Biochemist: The target is the bacterial Bkd operon transcriptional regulator, or possibly one domain of it, and the binder is an antibody Fv.

Target sequence: MPISVFASIKLERQREEELERFNAAISRWPEVVDCYLMTGQRDYLLRIVVRDLHAYDRFLNEKLTRLDGVASIESSFALSQIKRSNQLPI

Starting Fv: VH: QVQLQESGPGLVKPSQTLSLTCSFSGFSLSNFLFGLGWIRQPSGKGLEWLAYIKIADSTGYNPSLKSRLTISKDTSKNQVSLKITSVTAADTAVYFCARHFQLIFLYWGQGTLVTVSS VL: DIQMTQSTSSLSASVGDRVTITCRASQRIDRYLAWYQQKPGKAVKLLIYYASYLSSGVPSRFSGSGSGTDYTLTISSLQQEDFATYFCQQHYDNTATFGQGTKLEIK

Predicted starting complex, target first:
């Protein structure tokens, strides 16, 4: 059963070139199923879907942490999905 | 491919300092989320966590042993070390190095036996 | 200081049996619970993390359940290769404590 990991990313600098490079890299990675540019002290929120915890380790080592300019990553595993809706409440 | 290899002195006399080294490959300690930890097992007994280390020297220790433990890293050598001071026969055990995520130990070394005897 | 208790130190079973191993925490650990398998001469293997998620390469006959303080590891149909010692481990509050282990032996 695959797992979802929510990763909060802080970049070292938030220049246009660095944002564009990050966006391009994320777009190439099928493990990243959602990516949001965020307000506040953190820059991105990703939802990363991998097969298991070993696969998450490999994804970090081979892809995400190899990007220049990543200052920090914070991760939370989704233990279960309580609700999902494809319709907006309007 | 993750690889972990423990090395130690084999035999240590009581009251001395036990030094252990974990040599690793296939990952970097610059991964902010995954680190290394040490676990030991006395013969015929259970597992006891000793310490962890992550990037920027974020460390943690088993509270019951904290005064005797020091974990450190040498990223240039891909090594993590554990020191245990003032050893006694109770410190005789197989010592394991393991890669962890928030103290979930997902890759373990084969372990190295250390015997404390005069 | 969280204590983990595996009340059964040794359990005998036959191939094909359904086996349940239990683990109790001295306080709520809210699914911060892992299970490990240890065989002589082999590296310790992570089986279950966050109480119920199977680690890579672990057969589907293994399952974990529980919440709060009470947790179980279940093997639905025991195989010859499953005779080993099983440890639970909490990782709540940046500490780790293992249960004393349950040795599963052939009957």
């Amino acid at each position: 059963m695959p797992i979802s990991v929510f990763a909060s990313i802080k970049l070292e600098r938030q220049r246009e070139e660095e944002l564009e490079r990050f966006n391009a890299a994320i777009s190439r990675w099928p493990e990243v199923v959602d990516c949001y540019l965020m307000t506040g002290q953190r820059d991105y929120l990703l939802r990363i879907v991998v097969r298991d915890l070993h696969a998450y380790d490999r994804f970090l080592n081979e892809k995400l942490t190899r990007l220049d300019g990543v200052a920090s990553i914070e991760s939370s595993f989704a233990l279960s999905q309580i609700k999902r809706s494809n319709q907006l409440p309007i | 491919q993750v690889q972990l290899q423990e090395s130690g002195p084999g035999l240590v006399k009581p009251s001395q300092t036990l030094s252990l080294t974990c040599s690793f490959s296939g990952f970097s300690l610059s991964n902010f989320l995954f680190g290394l930890g040490w676990i030991r097992q006395p013969s015929g007994k259970g597992l006891e966590w000793l310490a962890y280390i992550k990037i920027a020297d974020s460390t943690g220790y088993n509270p019951s042993l904290k005064s005797r433990l020091t974990i450190s890293k040498d990223t240039s050598k891909n090594q993590v070390s554990l020191k245990i001071t003032s050893v006694t026969a109770a410190d005789t055990a197989v010592y394991f190095c393991a890669r962890h995520f928030q103290l979930i130990f997902l890759y373990w070394g084969q372990g190295t036996l250390v015997t404390v005897s005069s | 200081d969280i204590q983990m208790t595996q009340s059964t130190s040794s359990l005998s079973a036959s191939v094909g049996d359904r086996v349940t191993i239990t683990c109790r925490a001295s306080q709520r650990i809210d699914r911060y619970l892992a299970w490990y398998q240890q065989k002589p001469g082999k590296a310790v293997k992570l089986l279950i993390y966050y109480a119920s998620y199977l680690s890579s390469g672990v057969p589907s006959r293994f399952s974990g359940s529980g919440s709060g303080t009470d947790y179980t590891l279940t093997i639905s149909s025991l195989q010859q290769e499953d005779f080993a010692t099983y440890f639970c481990q909490q990782h709540y509050d940046n500490t780790a404590t293992f249960g004393q282990g349950t040795k599963l032996e052939i009957k």

What is the site like?

Structural biologist: It combines a helical stretch, including L53, H54, Y56 and D57, with strand residues such as I3, I73, S75 and F77 and the loop from A78 to S80. Target residues carry no prefix, while H: and L: mark the antibody's heavy and light chains, each numbered sequentially. All structures and binding effects here are inferred by computation, not observed.

Biochemist: With the starting Fv as the reference, what does L:R31M/L:Y53V do?

Structural biologist: The modelled interaction is essentially unchanged. These positions lie in CDR-L1 and CDR-L2, but neither Fv is placed reliably on the target, so I cannot compare contacts.

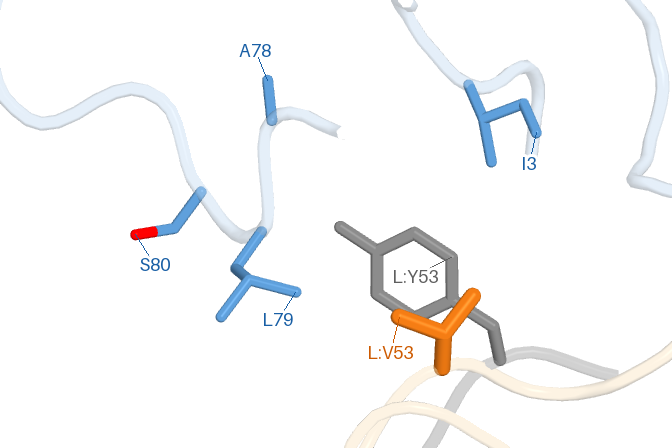
L:Y53V near I3, L79 and S80, with the old side chain gray, the new one orange and target residues blue. Dashes in these pictures mark polar contacts in a single prediction; only those that persist from model to model count as bonds in the text.

Biochemist: And H:L106R, in CDR-H3?

Structural biologist: The modelled interaction gets weaker. A charged side chain replaces a hydrophobic one, but the placement is too uncertain to show why that hurts.

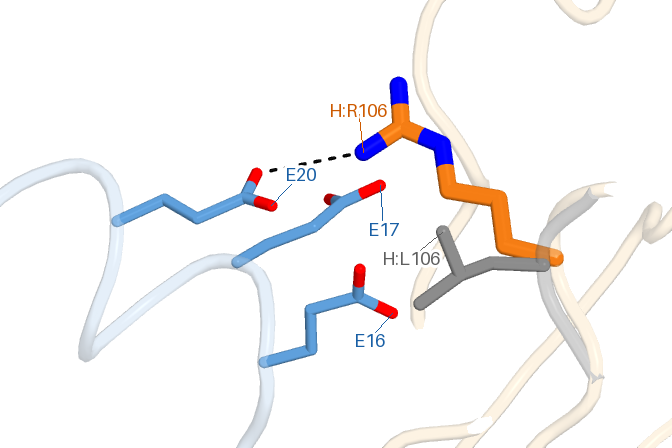
H:L106R near E16, E17 and E20, with the old binder overlaid on the new pose.

Biochemist: What about H:S30N, in CDR-H1?

Structural biologist: This polar swap leaves predicted binding about level, still without a dependable pose.

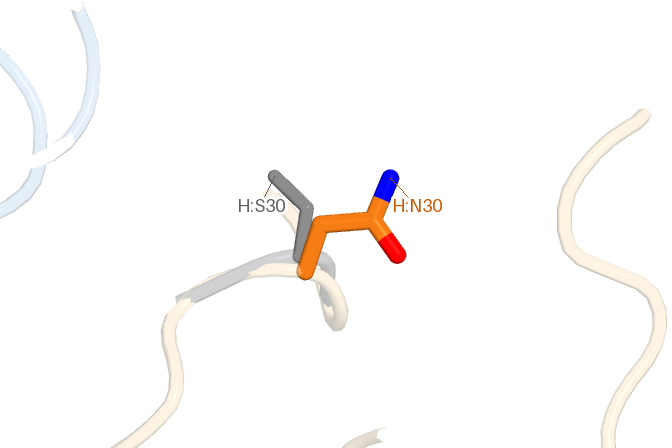
H:S30N, with no target residue close enough to draw.

Biochemist: H:F32I, in the same loop?

Structural biologist: That weakens the modelled interaction. An aromatic ring becomes a branched aliphatic group, with no trustworthy contacts to explain the effect.

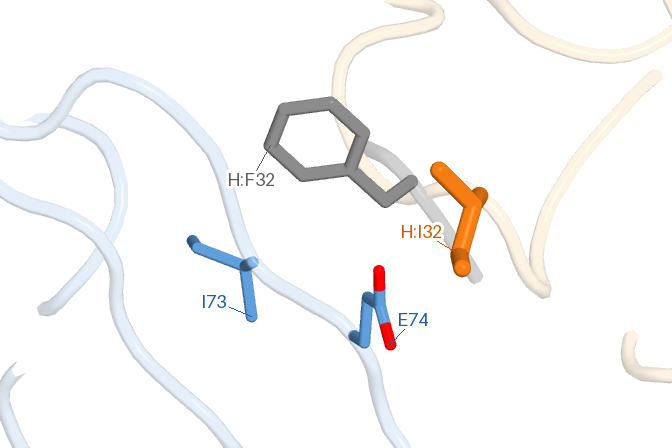
H:F32I near I73 and E74, with the old binder overlaid on the new pose.

Biochemist: How does H:F32L/L:Y53K fare?

Structural biologist: Predicted binding is weaker again. Both positions lose a ring, and with the pose unresolved I cannot assign the cost to either.

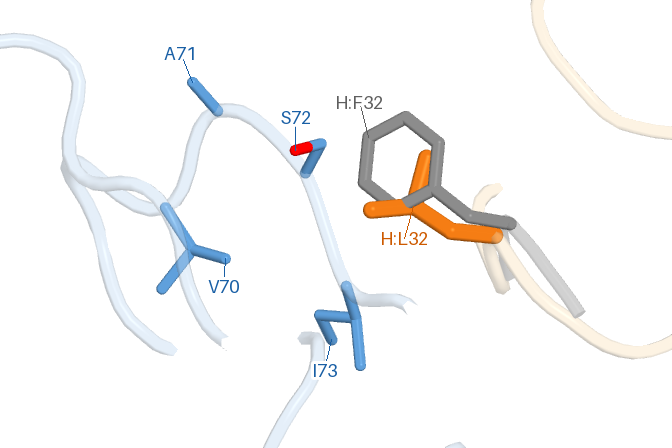
H:F32L beside V70, A71, S72 and I73.

Biochemist: And H:F101M/L:Y49L?

Structural biologist: Also weaker in the model. Aromatics go from CDR-H3 and the light-chain framework, and the contacts remain uncertain. The starting Fv is still the reference.

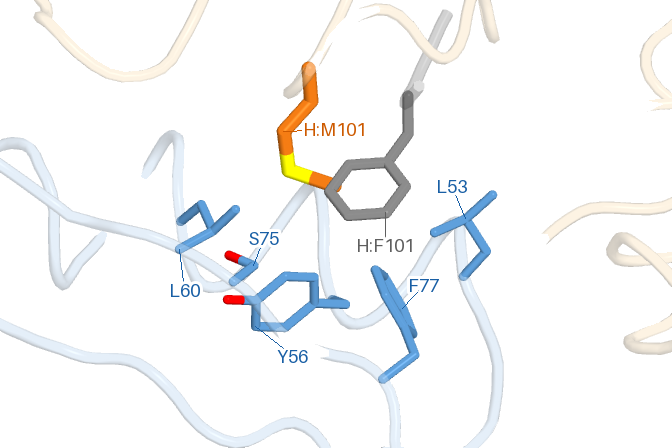
H:F101M among L53, Y56, S75 and F77.

Biochemist: What does L:S56Q do in CDR-L2?

Structural biologist: The modelled interaction gets stronger, and this mutant becomes the reference. The Fv now has a credible pose, with L:Q56 resting against H54 and hydrogen bonding to R58. Glutamine's greater length plausibly brings a polar group to where serine cannot reach.

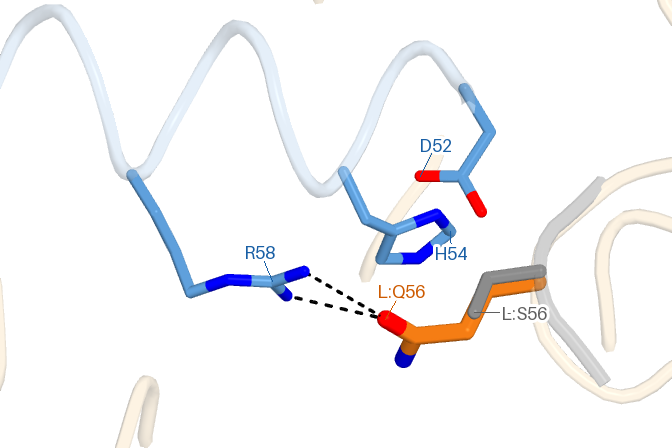
L:S56Q beside D52, H54 and R58.

Biochemist: On that background, what about H:L33G?

Structural biologist: The modelled interaction becomes much stronger, so this substitution is kept too. The CDR-H1 leucine lies against L60, I73, E74 and S75, whereas glycine makes no persistent contact. Nearby, H:N31 gains packing with N61 and H:F34 loses it with L53. I infer that the leucine crowds the strand, or that glycine lets the loop settle better. A side chain can touch the target without helping.

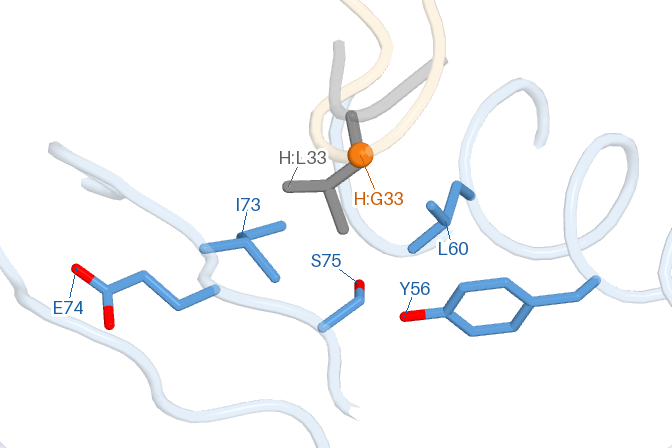
H:L33G near L60, I73, E74 and S75.

Biochemist: And L:Y53K alone?

Structural biologist: Predicted binding is far weaker. The tyrosine sits against I3 and F77 and hydrogen bonds to the L79 backbone. Lysine keeps the packing but loses that bond, suggesting that the hydroxyl's placement matters. Packing of H:N31 with N61 and H:F101 with Y56 also disappears.

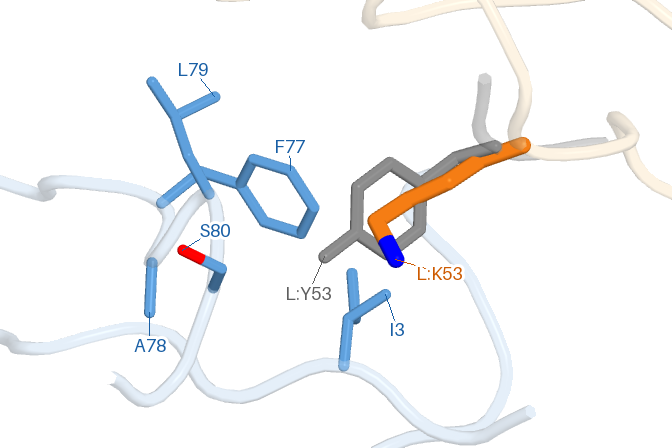
L:Y53K beside I3, F77 and L79.

Biochemist: What happens with H:F32G/H:I55Y?

Structural biologist: The pair strengthens the modelled interaction and joins the reference. H:F32 contacts A71, S72 and I73, while the glycine instead hydrogen bonds to S75 through its backbone. In CDR-H2, where H:I55 has no lasting contact, tyrosine reaches S72 and hydrogen bonds to the A71 backbone. It may be using space the phenylalanine vacates, but neither substitution can be credited alone. H:N31 loses its packing against N61.

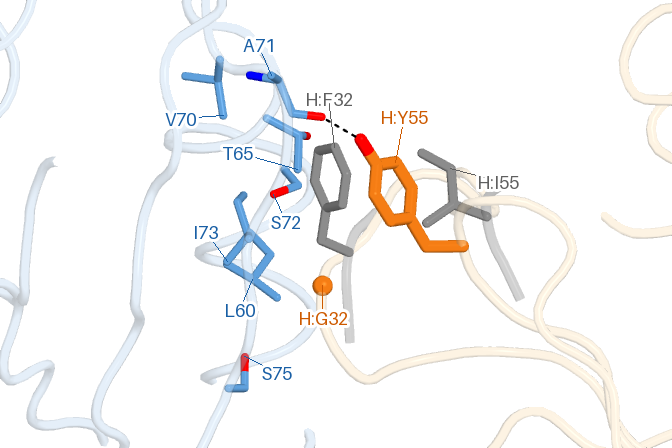
H:F32G/H:I55Y alongside A71, S72, I73 and S75.

Biochemist: How about L:Y53L?

Structural biologist: The modelled interaction weakens sharply. Leucine only grazes I3, losing both F77 and the bond to L79, and H:F101 trades Y56 for F77. Hydrophobic character alone seems insufficient here.

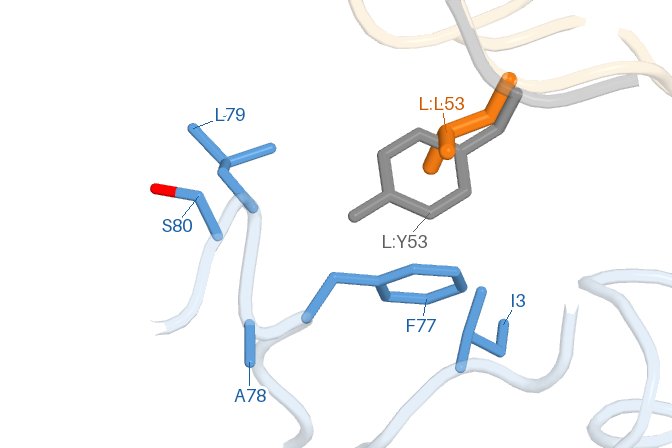
L:Y53L beside I3, F77 and L79.

Biochemist: And L:R31K/L:Y53K?

Structural biologist: Much weaker, by prediction. L:K53 again retains I3 and F77 without the L79 bond. L:R31 hydrogen bonds to S80, while lysine, despite the same charge, finds no stable partner. Since L:Y53K is already costly on the previous reference, the share due to L:R31K is unclear.

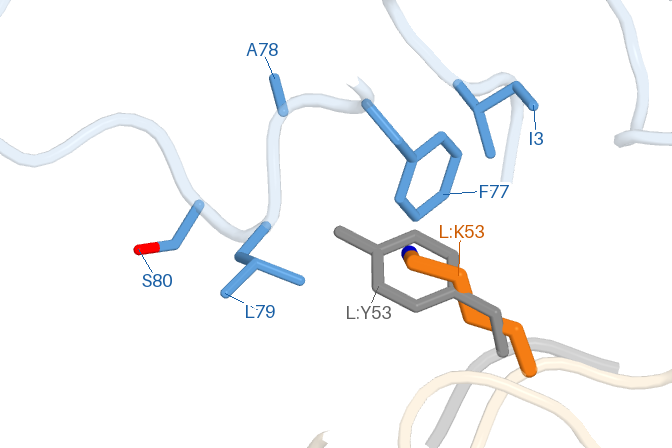
L:Y53K in the double mutant, near I3, F77, L79 and S80.

Biochemist: What does H:F101M do by itself?

Structural biologist: It makes the modelled interaction far weaker. Phenylalanine fits against L53, Y56 and S75, whereas methionine meets Y56 and F77. Both L:Y49 and L:Y53 lose their packing with F77, so the flexible chain may disturb its neighbours as well as replacing the ring poorly. New hydrogen bonds, from the H:G26 backbone to N61 and from H:N31 to the V70 backbone, do not compensate.

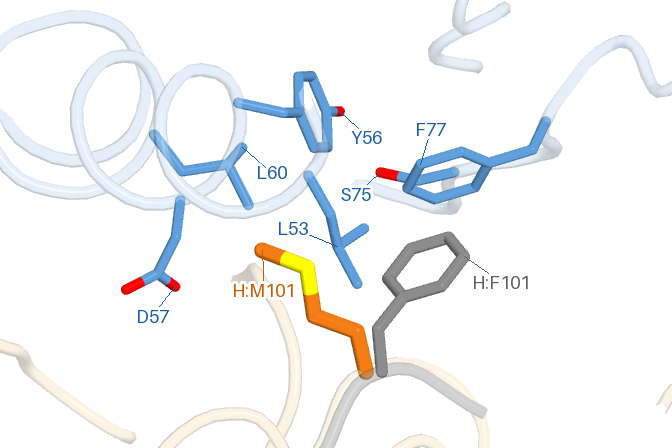
H:F101M among L53, Y56, S75 and F77.

Biochemist: And H:G33F?

Structural biologist: Predicted binding weakens greatly. Glycine just brushes I73 in this reference. Phenylalanine presses against E74 and S75, and H:Y55 loses its bond to A71. With both leucine and phenylalanine faring poorly against glycine, bulk here probably interferes with how the heavy chain meets the strand.

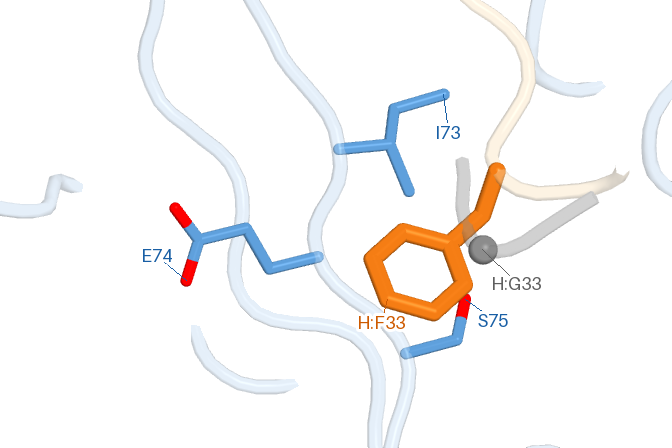
H:G33F beside I73, E74 and S75.

Biochemist: What about L:Y53V alone?

Structural biologist: The modelled interaction is much weaker. Valine, presumably too short, keeps none of the tyrosine's contacts. H:N31 and H:G32 pick up I73, but H:Y55 loses its A71 bond and H:F101 loses Y56. The first mutant includes this substitution at no apparent cost, perhaps because the starting Fv has no settled interface to disrupt.

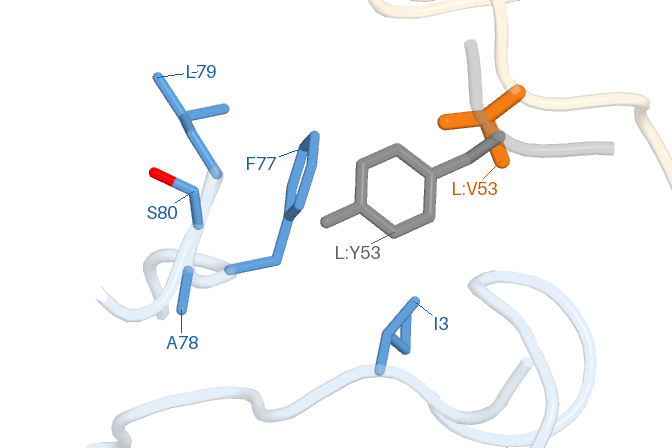
L:Y53V near I3, F77 and L79.

Biochemist: And L:Y49D, in the framework?

Structural biologist: Far weaker in the model. Tyrosine lies against L53 and F77 and hydrogen bonds to the L53 backbone, while aspartate hardly reaches either residue. A short, charged group probably suits this hydrophobic patch badly. Again H:N31 and H:G32 gain I73 as H:F101 loses Y56.

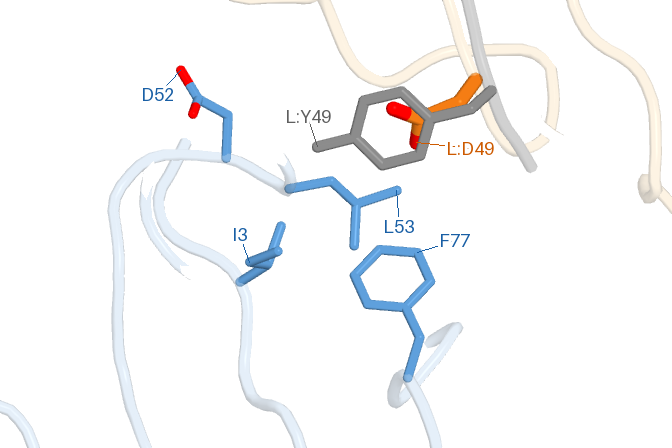
L:Y49D near D52, L53 and F77.

Biochemist: How does H:F27L fare?

Structural biologist: The modelled interaction holds about steady, and the reference stays. Either side chain only skims N61, consistent with a peripheral position in CDR-H1.

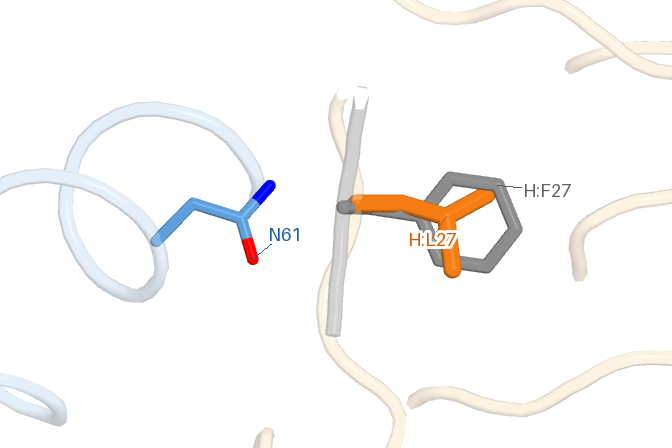
H:F27L near N61.

Biochemist: And H:G32N/H:L106N?

Structural biologist: The modelled interaction gets much weaker, and the pose becomes unreliable. In the reference, the H:G32 backbone bonds to S75, while H:L106 nestles against L53 and H54 and bonds to H54 through its backbone. Asparagine could restrict the first position or spoil hydrophobic packing at the second, but the effects cannot be separated.

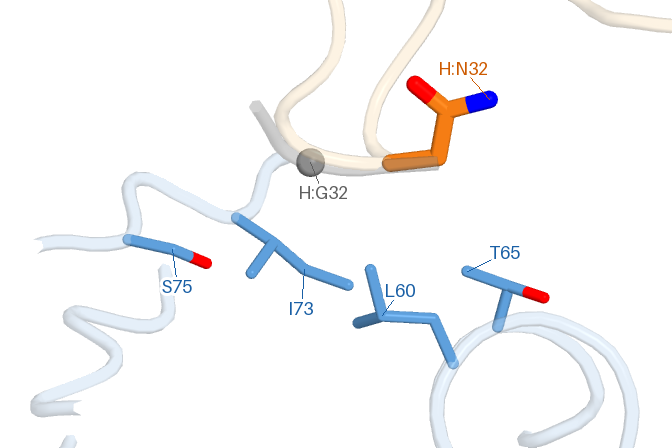
H:G32N near L60, T65, I73 and S75.

Biochemist: Which design ranks best overall?

Structural biologist: The one carrying H:F32G/H:L33G/H:I55Y/L:S56Q. Its interface is confidently predicted, and its modelled interaction is much stronger than that of the starting Fv.

Its sequence: VH: QVQLQESGPGLVKPSQTLSLTCSFSGFSLSNGGFGLGWIRQPSGKGLEWLAYIKYADSTGYNPSLKSRLTISKDTSKNQVSLKITSVTAADTAVYFCARHFQLIFLYWGQGTLVTVSS VL: DIQMTQSTSSLSASVGDRVTITCRASQRIDRYLAWYQQKPGKAVKLLIYYASYLSQGVPSRFSGSGSGTDYTLTISSLQQEDFATYFCQQHYDNTATFGQGTKLEIK

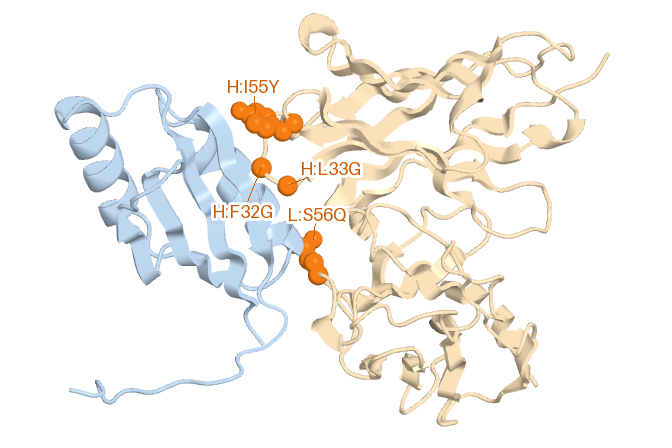
The whole final complex, with the target pale blue, the binder pale orange and side chains that differ from the start as orange spheres.

Biochemist: So what does this target want from a binder?

Structural biologist: The predictions favor aromatics over the patch formed by I3, L53, Y56 and F77: phenylalanine at H:101, and tyrosines at L:49 and L:53 that also hydrogen bond to the target backbone. Along the strand from A71 to S75, they favor glycine at H:33, and glycine at H:32 paired with tyrosine at H:55. Glutamine at L:56 suits H54 and R58.

The model also places H:L106 against L53 and H54, H:F34 against Y56, D57 and L60, H:R99 in a salt bridge with D57, and L:R31 in a hydrogen bond with S80, though their individual contributions are less certain. The predictions argue against bulk at H:33, arginine at H:106, and trading the central aromatics for aliphatic or charged side chains, even when some packing survives.